A glutamate on a target helix sits at the heart of this site, where loops from both antibody chains meet among aromatic side chains and methionines. The target is a DUF3630 family protein from Pseudoalteromonas, and the binder is an antibody Fv. Every structure and binding outcome here comes from prediction, and none from measurement.

Target sequence: MRKVVLSSTTLNLDEPEFQCSLTDELWHDGYEYVMMLDDAPILQRFWKHQYGLEAENPIQVSMLNQLTEELDKCIACYPMNKSLVAFSLEFKSLINKAVSYNCSLQIIAQ

Starting design: VH: QVQLQQSGPRLVRPSQTLSLTCAISGDSSSSNPRLWSWIRQSPSRGLEWLGRTFFNNNGLNDYAVSVKSRITVNPDTSRNQFTLQLNSVTPEDTALYYCARYERTDRPSYFDYWGQGTLVTVSS VL: QSALTQPASVSGSPGQSITISCTGTSSDVEFAMYISWYQQHPDKAPKVLLYDFSKRPSGVSSRFSGSKSGNTASLTISGLQAEDQADYHCSSHAGPGQDVFGGGTKLTVL

Here is the predicted structure of the unmutated complex.
């Protein structure tokens, strides 16, 4: 399981609004959909990320607008994959929080 | 009808680069992801998946761990083909090489179209 | 050491049923997910028989059936015929970004 949290020392990161999780099931089942996307390198490196080897970690504030666009593209291309859409919306919600607090996002592999 | 037509040299010297091309015809558009793979077969090792491309502009291909340091798969959208390059070959790379298509649906699928196969011999 | 283990050979007589096993040699959860089966006659490319353990593509005879128990998938051929003499391969979509094949099983029809 792969978790993404805000990089902050002052927030209670246990709150659901400050984290999102990619289950191993969705990591496997969503892989081909994500990797087929055009112009989605941040999301694609995140999905290829196995314990931090492929993705930028932390995901910098400067990357968050582009990542939001990539997640929107994912939702638009694959509305039939409900689990992928739900995760993409959760990730966008986390990104909105990160922008609001001017925080990067930390990837935590289990 | 989807057809995968392979081409490339059948004899390669050790330490050189093995290079094969798979030309795609008859492939229709689809909202489903399509993955384009190279798979090889030898009597001693059986079938061995080598890697694949998604035919996108990001270049984020997947490669088998065993060949990851030596392999490149290059999509060419303008010619509707993809190539295998395997660097620094040895006689152990002698095999029958196939290209194959995999189409992902709502469920995991299979390699539905295969090229005709190319026997590549690596010897001095 | 192959990630998927198959018997090297099996044999049967016309009209009988035979079963070919495919066992994961790792406890990795990704390894045992999505097993498919291919038939290969001499000098031909492999042809799919089953995917997702037991599903048949259009045009594949119902004599081919599949099952899973624990870390083992099985291909069963009922009503064995001479033209079933071939090599049989299992494969796994073993994890995001990786595919693997078993070592293959030669079926002889006596």
């Amino acid at each position: 399981m792969r978790k993404v949290v805000l990089s902050s020392t002052t927030l209670n990161l246990d709150e659901p609004e400050f984290q999102c999780s990619l289950t191993d099931e969705l990591w496997h089942d969503g892989y081909e959909y994500v990797m087929m996307l055009d112009d989605a390198p941040i999301l694609q490196r995140f999905w290829k990320h196995q314990y931090g080897l492929e993705a930028e970690n932390p995901i910098q504030v400067s990357m968050l607008n582009q990542l939001t666009e990539e997640l929107d593209k994912c939702i638009a291309c694959y509305p039939m994959n409900k689990s992928l859409v739900a995760f993409s919306l959760e990730f966008k919600s986390l990104i909105n929080k990160a922008v609001s607090y001017n925080c990067s996002l930390q990837i935590i592999a289990q | 009808q989807v057809q995968l037509q392979q081409s490339g040299p059948r004899l390669v010297r050790p330490s050189q680069t093995l290079s094969l091309t798979c030309a795609i015809s008859g492939d229709s558009s689809s909202s489903n992801p399509r993955l384009w793979s190279w798979i090889r077969q030898s009597p001693s090792r059986g079938l061995e998946w080598l890697g694949r491309t998604f035919f996108n502009n990001n270049g984020l291909n997947d490669y088998a761990v065993s060949v990851k340091s030596r392999i490149t798969v290059n999509p060419d959208t303008s010619r509707n083909q993809f190539t295998l390059q395997l660097n620094s070959v040895t006689p152990e790379d002698t095999a029958l090489y196939y290209c194959a298509r995999y189409e992902r649906t709502d469920r995991p699928s299979y390699f539905d179209y295969w090229g005709q196969g190319t026997l590549v011999t690596v010897s001095s | 050491q192959s990630a998927l283990t198959q018997p090297a050979s099996v044999s049967g007589s016309p009209g009988q049923s035979i079963t070919i096993s495919c066992t994961g040699t790792s406890s990795d959860v990704e390894f045992a997910m999505y097993i498919s089966w291919y038939q290969q006659h001499p000098d031909k490319a492999p042809k799919v028989l089953l995917y997702d353990f037991s599903k048949r593509p259009s045009g594949v005879s119902s004599r081919f059936s599949g099952s899973k128990s624990g870390n083992t998938a099985s291909l069963t051929i009922s009503g064995l015929q001479a033209e079933d003499q071939a090599d049989y391969h299992c494969s796994s979509h073993a994890g995001p970004g990786q595919d693997v094949f078993g070592g293959g099983t030669k079926l002889t029809v006596l």

Binder residues are marked heavy or light, and numbering runs sequentially along each chain.

## Variant 1

Heavy Asn56, in CDR-H2, hydrogen-bonds to the backbone of target Met35. What does heavy N56D do?

Result: It comes out far behind in the prediction, with no reliable pose. Aspartate lacks the amide's hydrogen-bond donor, and nearby target Asp38 may repel its charge.

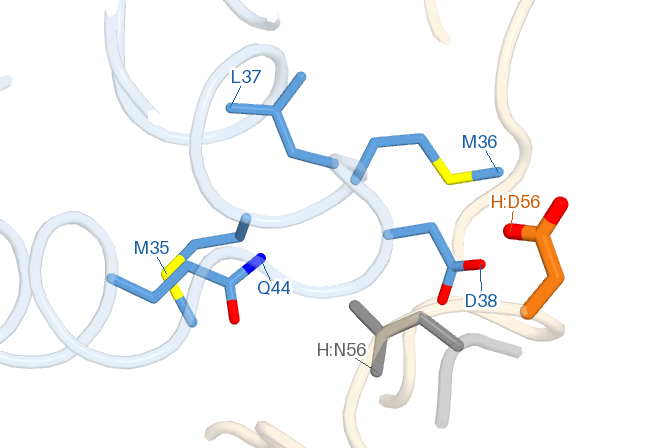
Heavy N56D is overlaid on the earlier pose near target Met35 and Asp38, with the old side chain gray, the new one orange and target residues blue. The close-ups each come from a single predicted structure, whose polar contacts are dashed; a bond that most other predictions lack is treated as absent in the text.

## Variant 2

Light Gly97, in CDR-L3, only grazes target Tyr31. How does light G97D fare?

Result: The mutation is predicted to be helpful, and this variant becomes the working design. Light Asp97 rests against target Tyr31, probably supplying contact that glycine cannot.

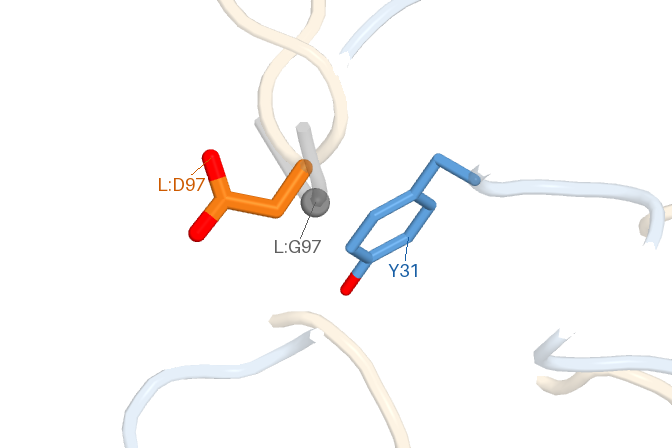
Light G97D is shown beside target Tyr31.

## Variant 3

Heavy Pro33, in CDR-H1, nestles against target Glu32, Tyr33 and Met36. What follows from heavy P33F?

Result: The variant is inferior by the score. Phenylalanine keeps target Tyr33 but trades Glu32 and Met36 for Tyr78 and Met80. Heavy Arg52 gains a salt bridge to target Glu32, while heavy Asn56 loses its hydrogen bond. The larger ring may not fit proline's niche.

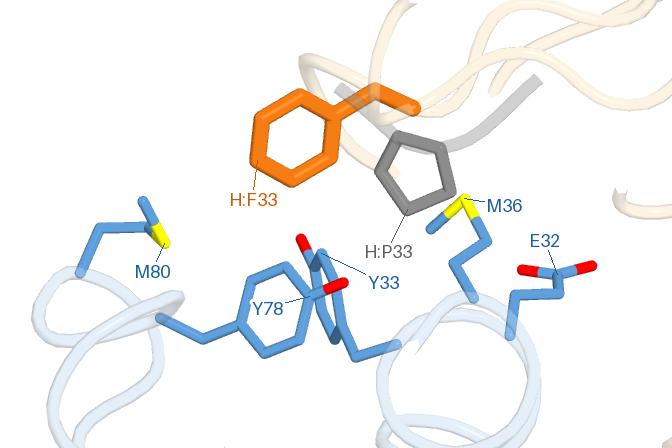
Heavy P33F appears with target Glu32, Tyr33, Met36, Tyr78 and Met80.

## Variant 4

Heavy Leu60, in CDR-H2, lies against target Met35, Gln44, Arg45 and Lys48, while light Met33, in CDR-L1, has no consistent contact. How do heavy L60D and light M33Y perform together?

Result: They come out behind in the prediction. Heavy Asp60 merely brushes target Gln44 and Lys48, although light Tyr33 reaches target Asp24 and His28. Lost nonpolar packing is a plausible cause, but this pair alone cannot establish it.

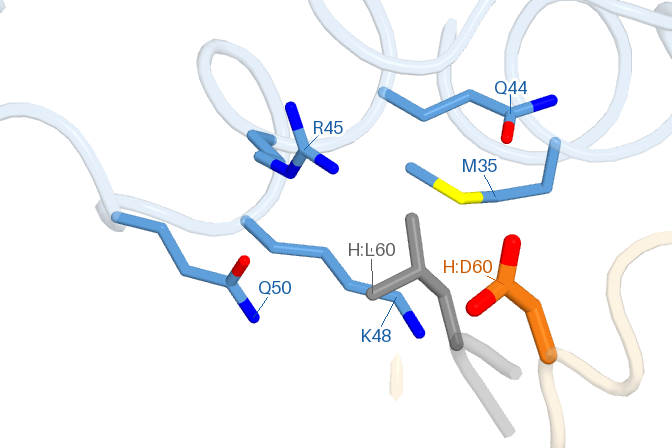
Heavy L60D is drawn with target Met35, Gln44, Arg45 and Lys48.

## Variant 5

Heavy Phe54, in CDR-H2, contacts target Tyr31, Met35 and Met36, and heavy Tyr102, in CDR-H3, skims target Glu32. What happens with heavy F54L plus Y102F?

Result: The pair is predicted to be very harmful. No dependable pose emerges, so contacts cannot apportion blame, though methionines often favor an aromatic neighbor.

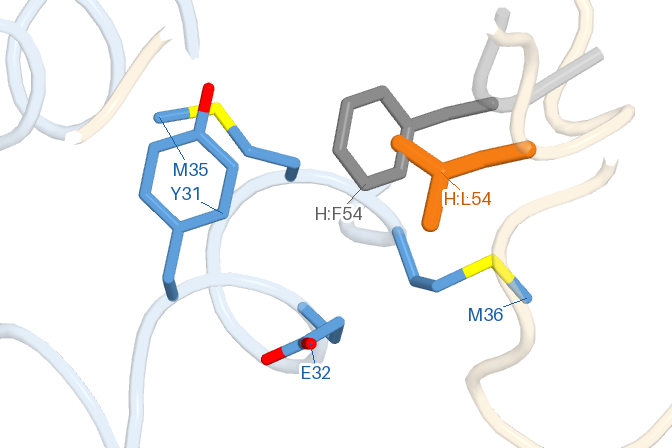
Heavy F54L appears among target Tyr31, Glu32, Met35 and Met36.

## Variant 6

Heavy Ser31, in CDR-H1, hardly reaches target Tyr78. What if heavy S31K accompanies F54L, which replaces the ring lying against target Tyr31, Met35 and Met36?

Result: This variant is far inferior by the score. Heavy Lys31 stays peripheral, heavy Leu54 loses target Tyr31, and heavy Leu60 and Asn61 lose contacts with target Lys48. F54L, shared with variant 5, is the likeliest cause, though it is not isolated.

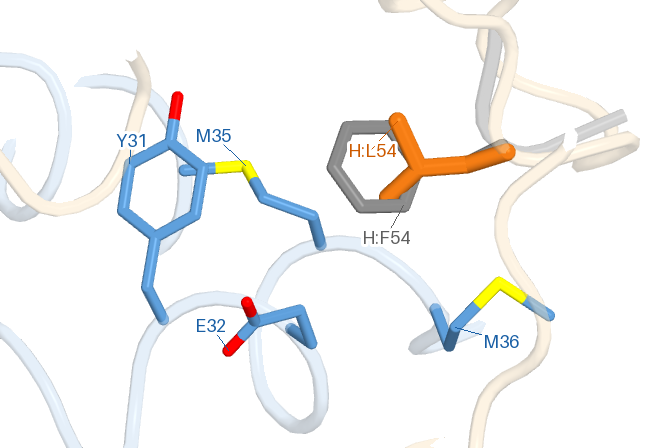
Heavy F54L is shown with target Tyr31, Met35 and Met36.

## Variant 7

Light Met33 has no lasting target partner. What does light M33Y do alone?

Result: It is predicted to be harmless but no better, and is not kept. Tyrosine contacts target His28 and hydrogen-bonds to Asp29, while light Tyr34 and His93 lose their hydrogen bonds, perhaps cancelling the gain. This points to heavy L60D as the liability in variant 4.

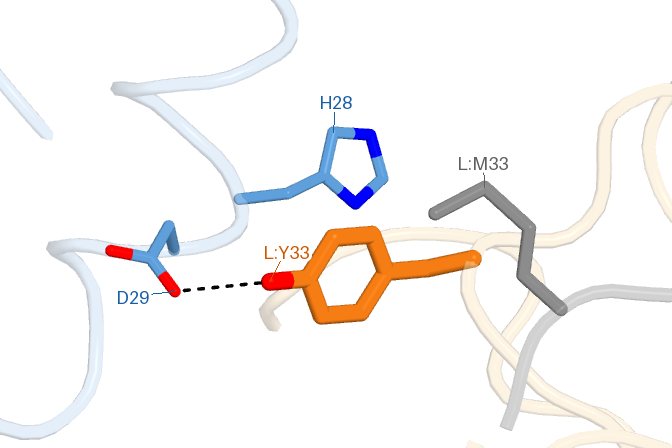
Light M33Y appears beside target His28 and Asp29.

## Variant 8

Heavy Asp106, in CDR-H3, just brushes target Tyr33. How does heavy D106G compare?

Result: The prediction is about level, and the working design stands. Glycine is equally marginal, suggesting that the aspartate contributes little. Heavy Arg104 gains contact with target Asp29, while heavy Thr105 and light His93 lose hydrogen bonds.

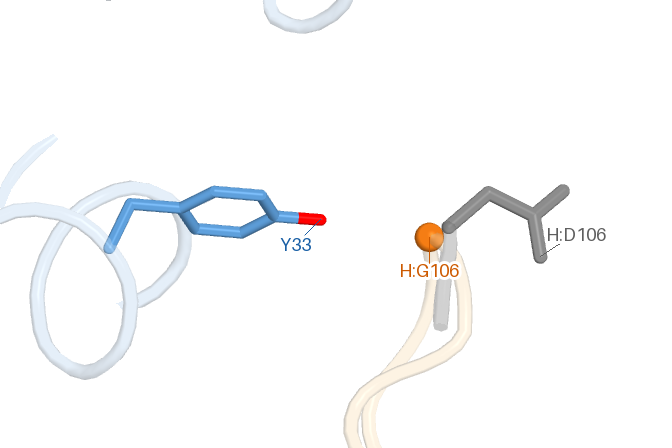
Heavy D106G is drawn with target Tyr33.

## Variant 9

Heavy Pro33 touches target Glu32, Tyr33 and Met36, and light Asp97 touches target Tyr31. What comes of heavy P33F with light D97Y?

Result: The combination falls behind in the prediction. Light Tyr97 adds contact with target Trp27, but heavy Phe33 again gives up target Glu32 and Met36. P33F alone could account for the setback.

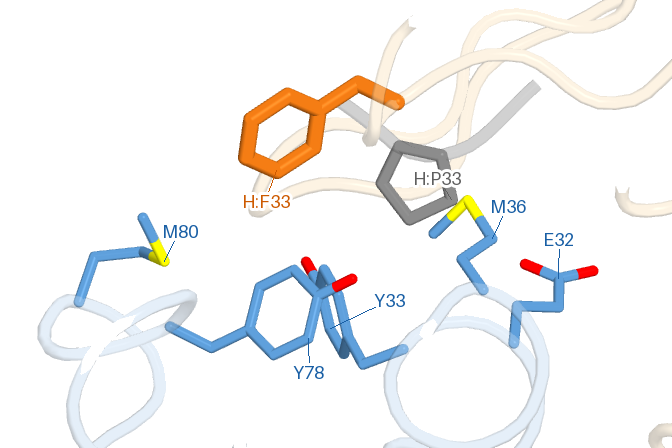
Heavy P33F is shown among target Glu32, Tyr33, Met36 and Tyr78.

## Variant 10

Light Glu30, in CDR-L1, grazes target His28, and light Pro96, in CDR-L3, sits against target Trp27, His28 and Tyr31. How do light E30L and P96L fare?

Result: Together they are predicted to be harmful. Light Leu30 meets target Asp24, while light Leu96 loses target His28. Proline may fit this aromatic cluster better, but either mutation could be responsible.

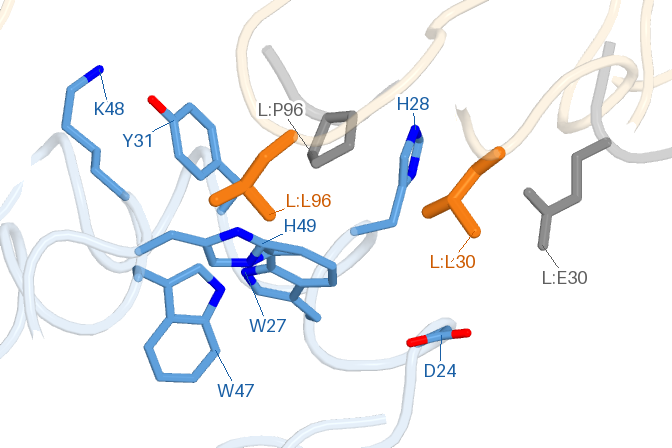
Light P96L and E30L appear with target Asp24, Trp27, His28 and Tyr31.

## Variant 11

Heavy Leu35, in CDR-H1, leans on target Glu32, and heavy Asp106 skims target Tyr33. What is the effect of heavy L35S plus D106W?

Result: The pair comes out ahead in the prediction, and both mutations join the working design. Neither new residue holds a steady contact, but heavy Asn57 gains hydrogen bonds with target Asp38 and Asp39. The benefit may be indirect, through altered loop seating or less negative charge near an acidic surface, and neither mutation can be credited alone.

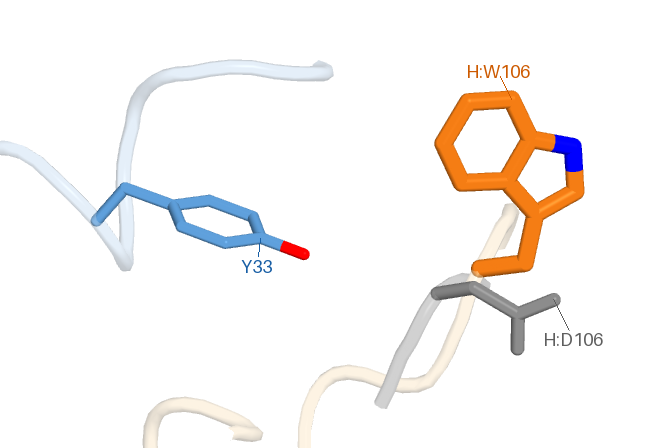
Heavy D106W is shown with target Tyr33.

## Variant 12

Heavy Arg104, in CDR-H3, forms salt bridges with target Asp29 and Glu32 and also contacts His28 and Tyr33. Light Gly95, in CDR-L3, brushes target Trp27 and His28. What do heavy R104V and light G95S do?

Result: They roughly tie with the working design by the score and are not adopted. Heavy Val104 touches only target Glu32, light Ser95 meets target Trp27, and light His93 regains its bond to target Glu32. Either the gains compensate or the salt bridges are worth less than they appear.

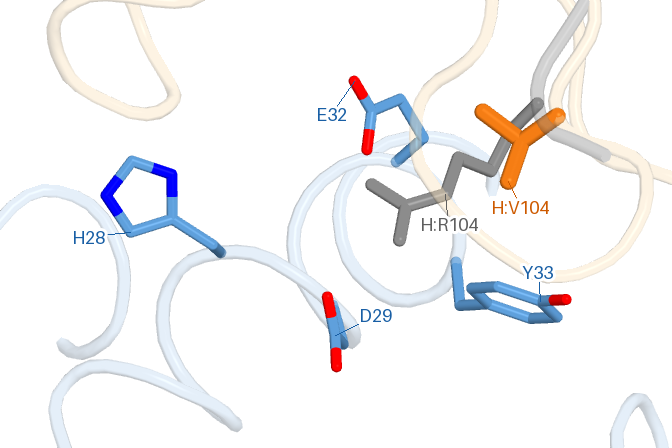
Heavy R104V appears with target His28, Asp29, Glu32 and Tyr33.

## Variant 13

In the updated working design, heavy Pro33 still meets target Glu32, Tyr33 and Met36. How does heavy P33F fare here?

Result: Again it is predicted to be harmful. The ring contacts target Tyr33 and Tyr78, and heavy Asn57 lets go of target Asp38, suggesting that the added bulk disturbs the neighboring loop.

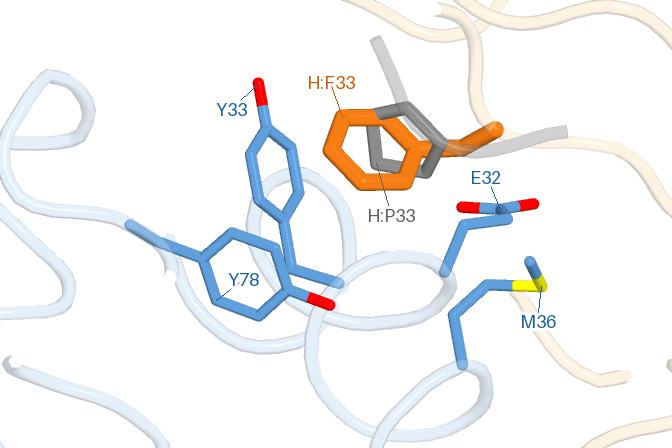
Heavy P33F is drawn with target Glu32, Tyr33, Met36 and Tyr78.

## Variant 14

Light Met33 still lacks a stable contact. What does light M33Y do in this background?

Result: The prediction is essentially unchanged, so methionine stays. Tyrosine lies against target Glu25 and His28, contacts that apparently add little.

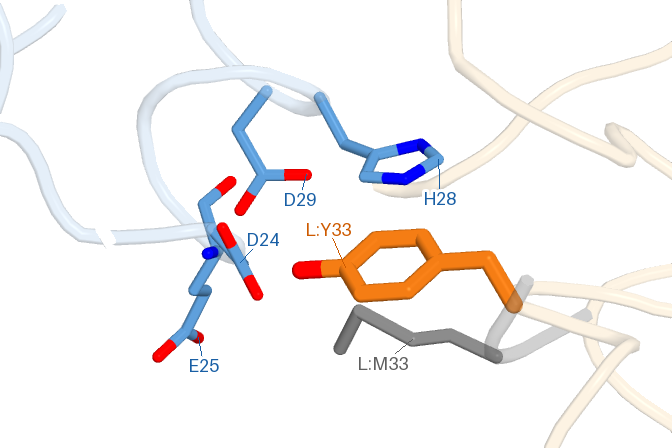
Light M33Y appears near target Asp24, Glu25, His28 and Asp29.

## Variant 15

Light Tyr34, in CDR-L1, now has no steady partner, while heavy Pro33 contacts target Glu32, Tyr33 and Met36. What about heavy P33F with light Y34R?

Result: By the score, this variant is inferior. Light Arg34 forms a salt bridge with target Asp29, but heavy Phe33 retains only target Tyr33. The new charge pair seemingly cannot offset the loss of proline.

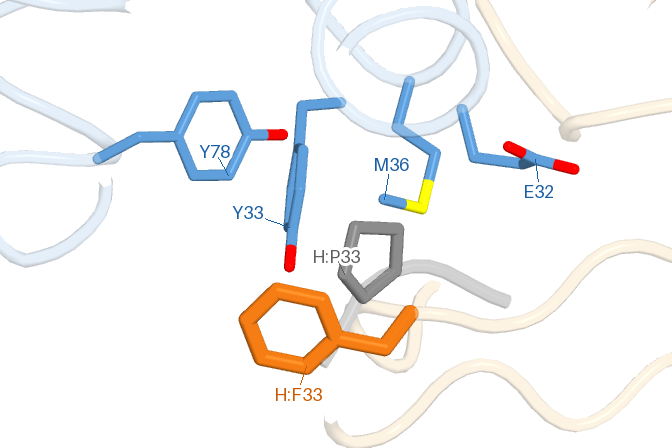
Heavy P33F is shown beside target Glu32, Tyr33, Met36 and Tyr78.

## Variant 16

Heavy Pro33 and Phe54 together cover target Tyr31, Glu32, Tyr33, Met35 and Met36. How do heavy P33S and F54Y compare?

Result: They come out behind in the prediction. Heavy Ser33 only grazes target Met36, heavy Tyr54 keeps just the methionines, and the hydrogen bonds of CDR-H2 rearrange. Thinner packing at either position could explain the outcome.

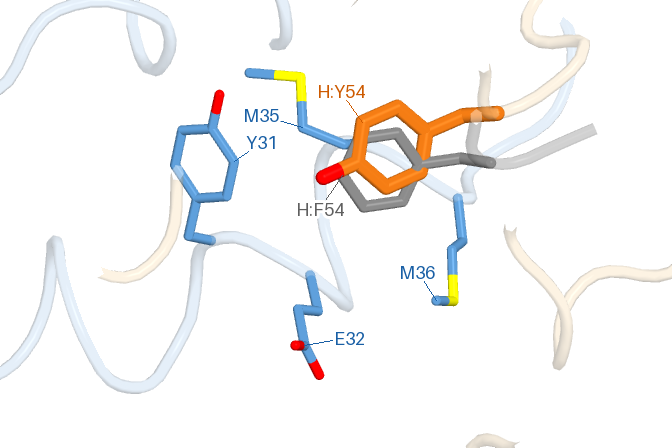
Heavy F54Y appears among target Tyr31, Glu32, Met35 and Met36.

## The final design

The best design is variant 11, which carries light G97D, heavy L35S and heavy D106W. It comes out far ahead of the start in the prediction, with an interface modelled at moderate confidence.

Final design: VH: QVQLQQSGPRLVRPSQTLSLTCAISGDSSSSNPRSWSWIRQSPSRGLEWLGRTFFNNNGLNDYAVSVKSRITVNPDTSRNQFTLQLNSVTPEDTALYYCARYERTWRPSYFDYWGQGTLVTVSS VL: QSALTQPASVSGSPGQSITISCTGTSSDVEFAMYISWYQQHPDKAPKVLLYDFSKRPSGVSSRFSGSKSGNTASLTISGLQAEDQADYHCSSHAGPDQDVFGGGTKLTVL

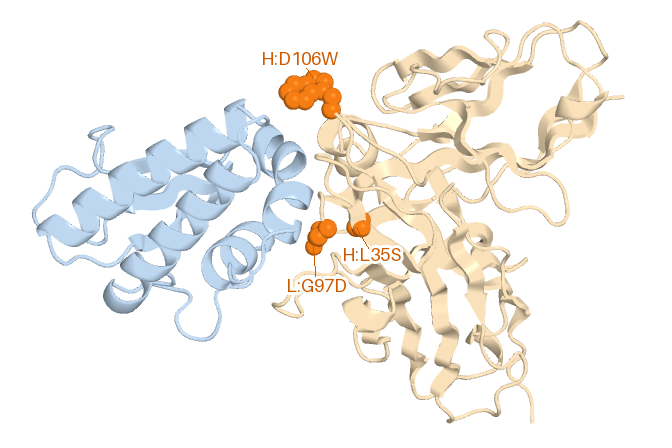
The final complex shows the target in pale blue and the binder in pale orange, with side chains changed from the start as orange spheres.

## What this target wants

The predictions favor a snug fit against the target helix bearing Tyr31, Glu32, Met35 and Met36. The clearest preference is for compact proline over phenylalanine at heavy 33. Paired mutations also suggest keeping aromatic phenylalanine at heavy 54, nonpolar leucine at heavy 60 and proline at light 96. At light 97, aspartate reaching target Tyr31 is preferred to glycine.

Beside the target's acidic Asp38 and Asp39, the favored design uses neutral amides at heavy 56, 57 and 58. Heavy Asp62 pairs with target Lys48 and heavy Arg107 with target Glu25, though neither is tested. Heavy Ser35 and Trp106 are favored as a pair, without steady contacts of their own.

The predictions argue against aspartate at heavy 56 and probably heavy 60, and against giving up central packing for contacts at the rim. Added contacts, such as those of light Tyr33, do not by themselves improve predicted binding.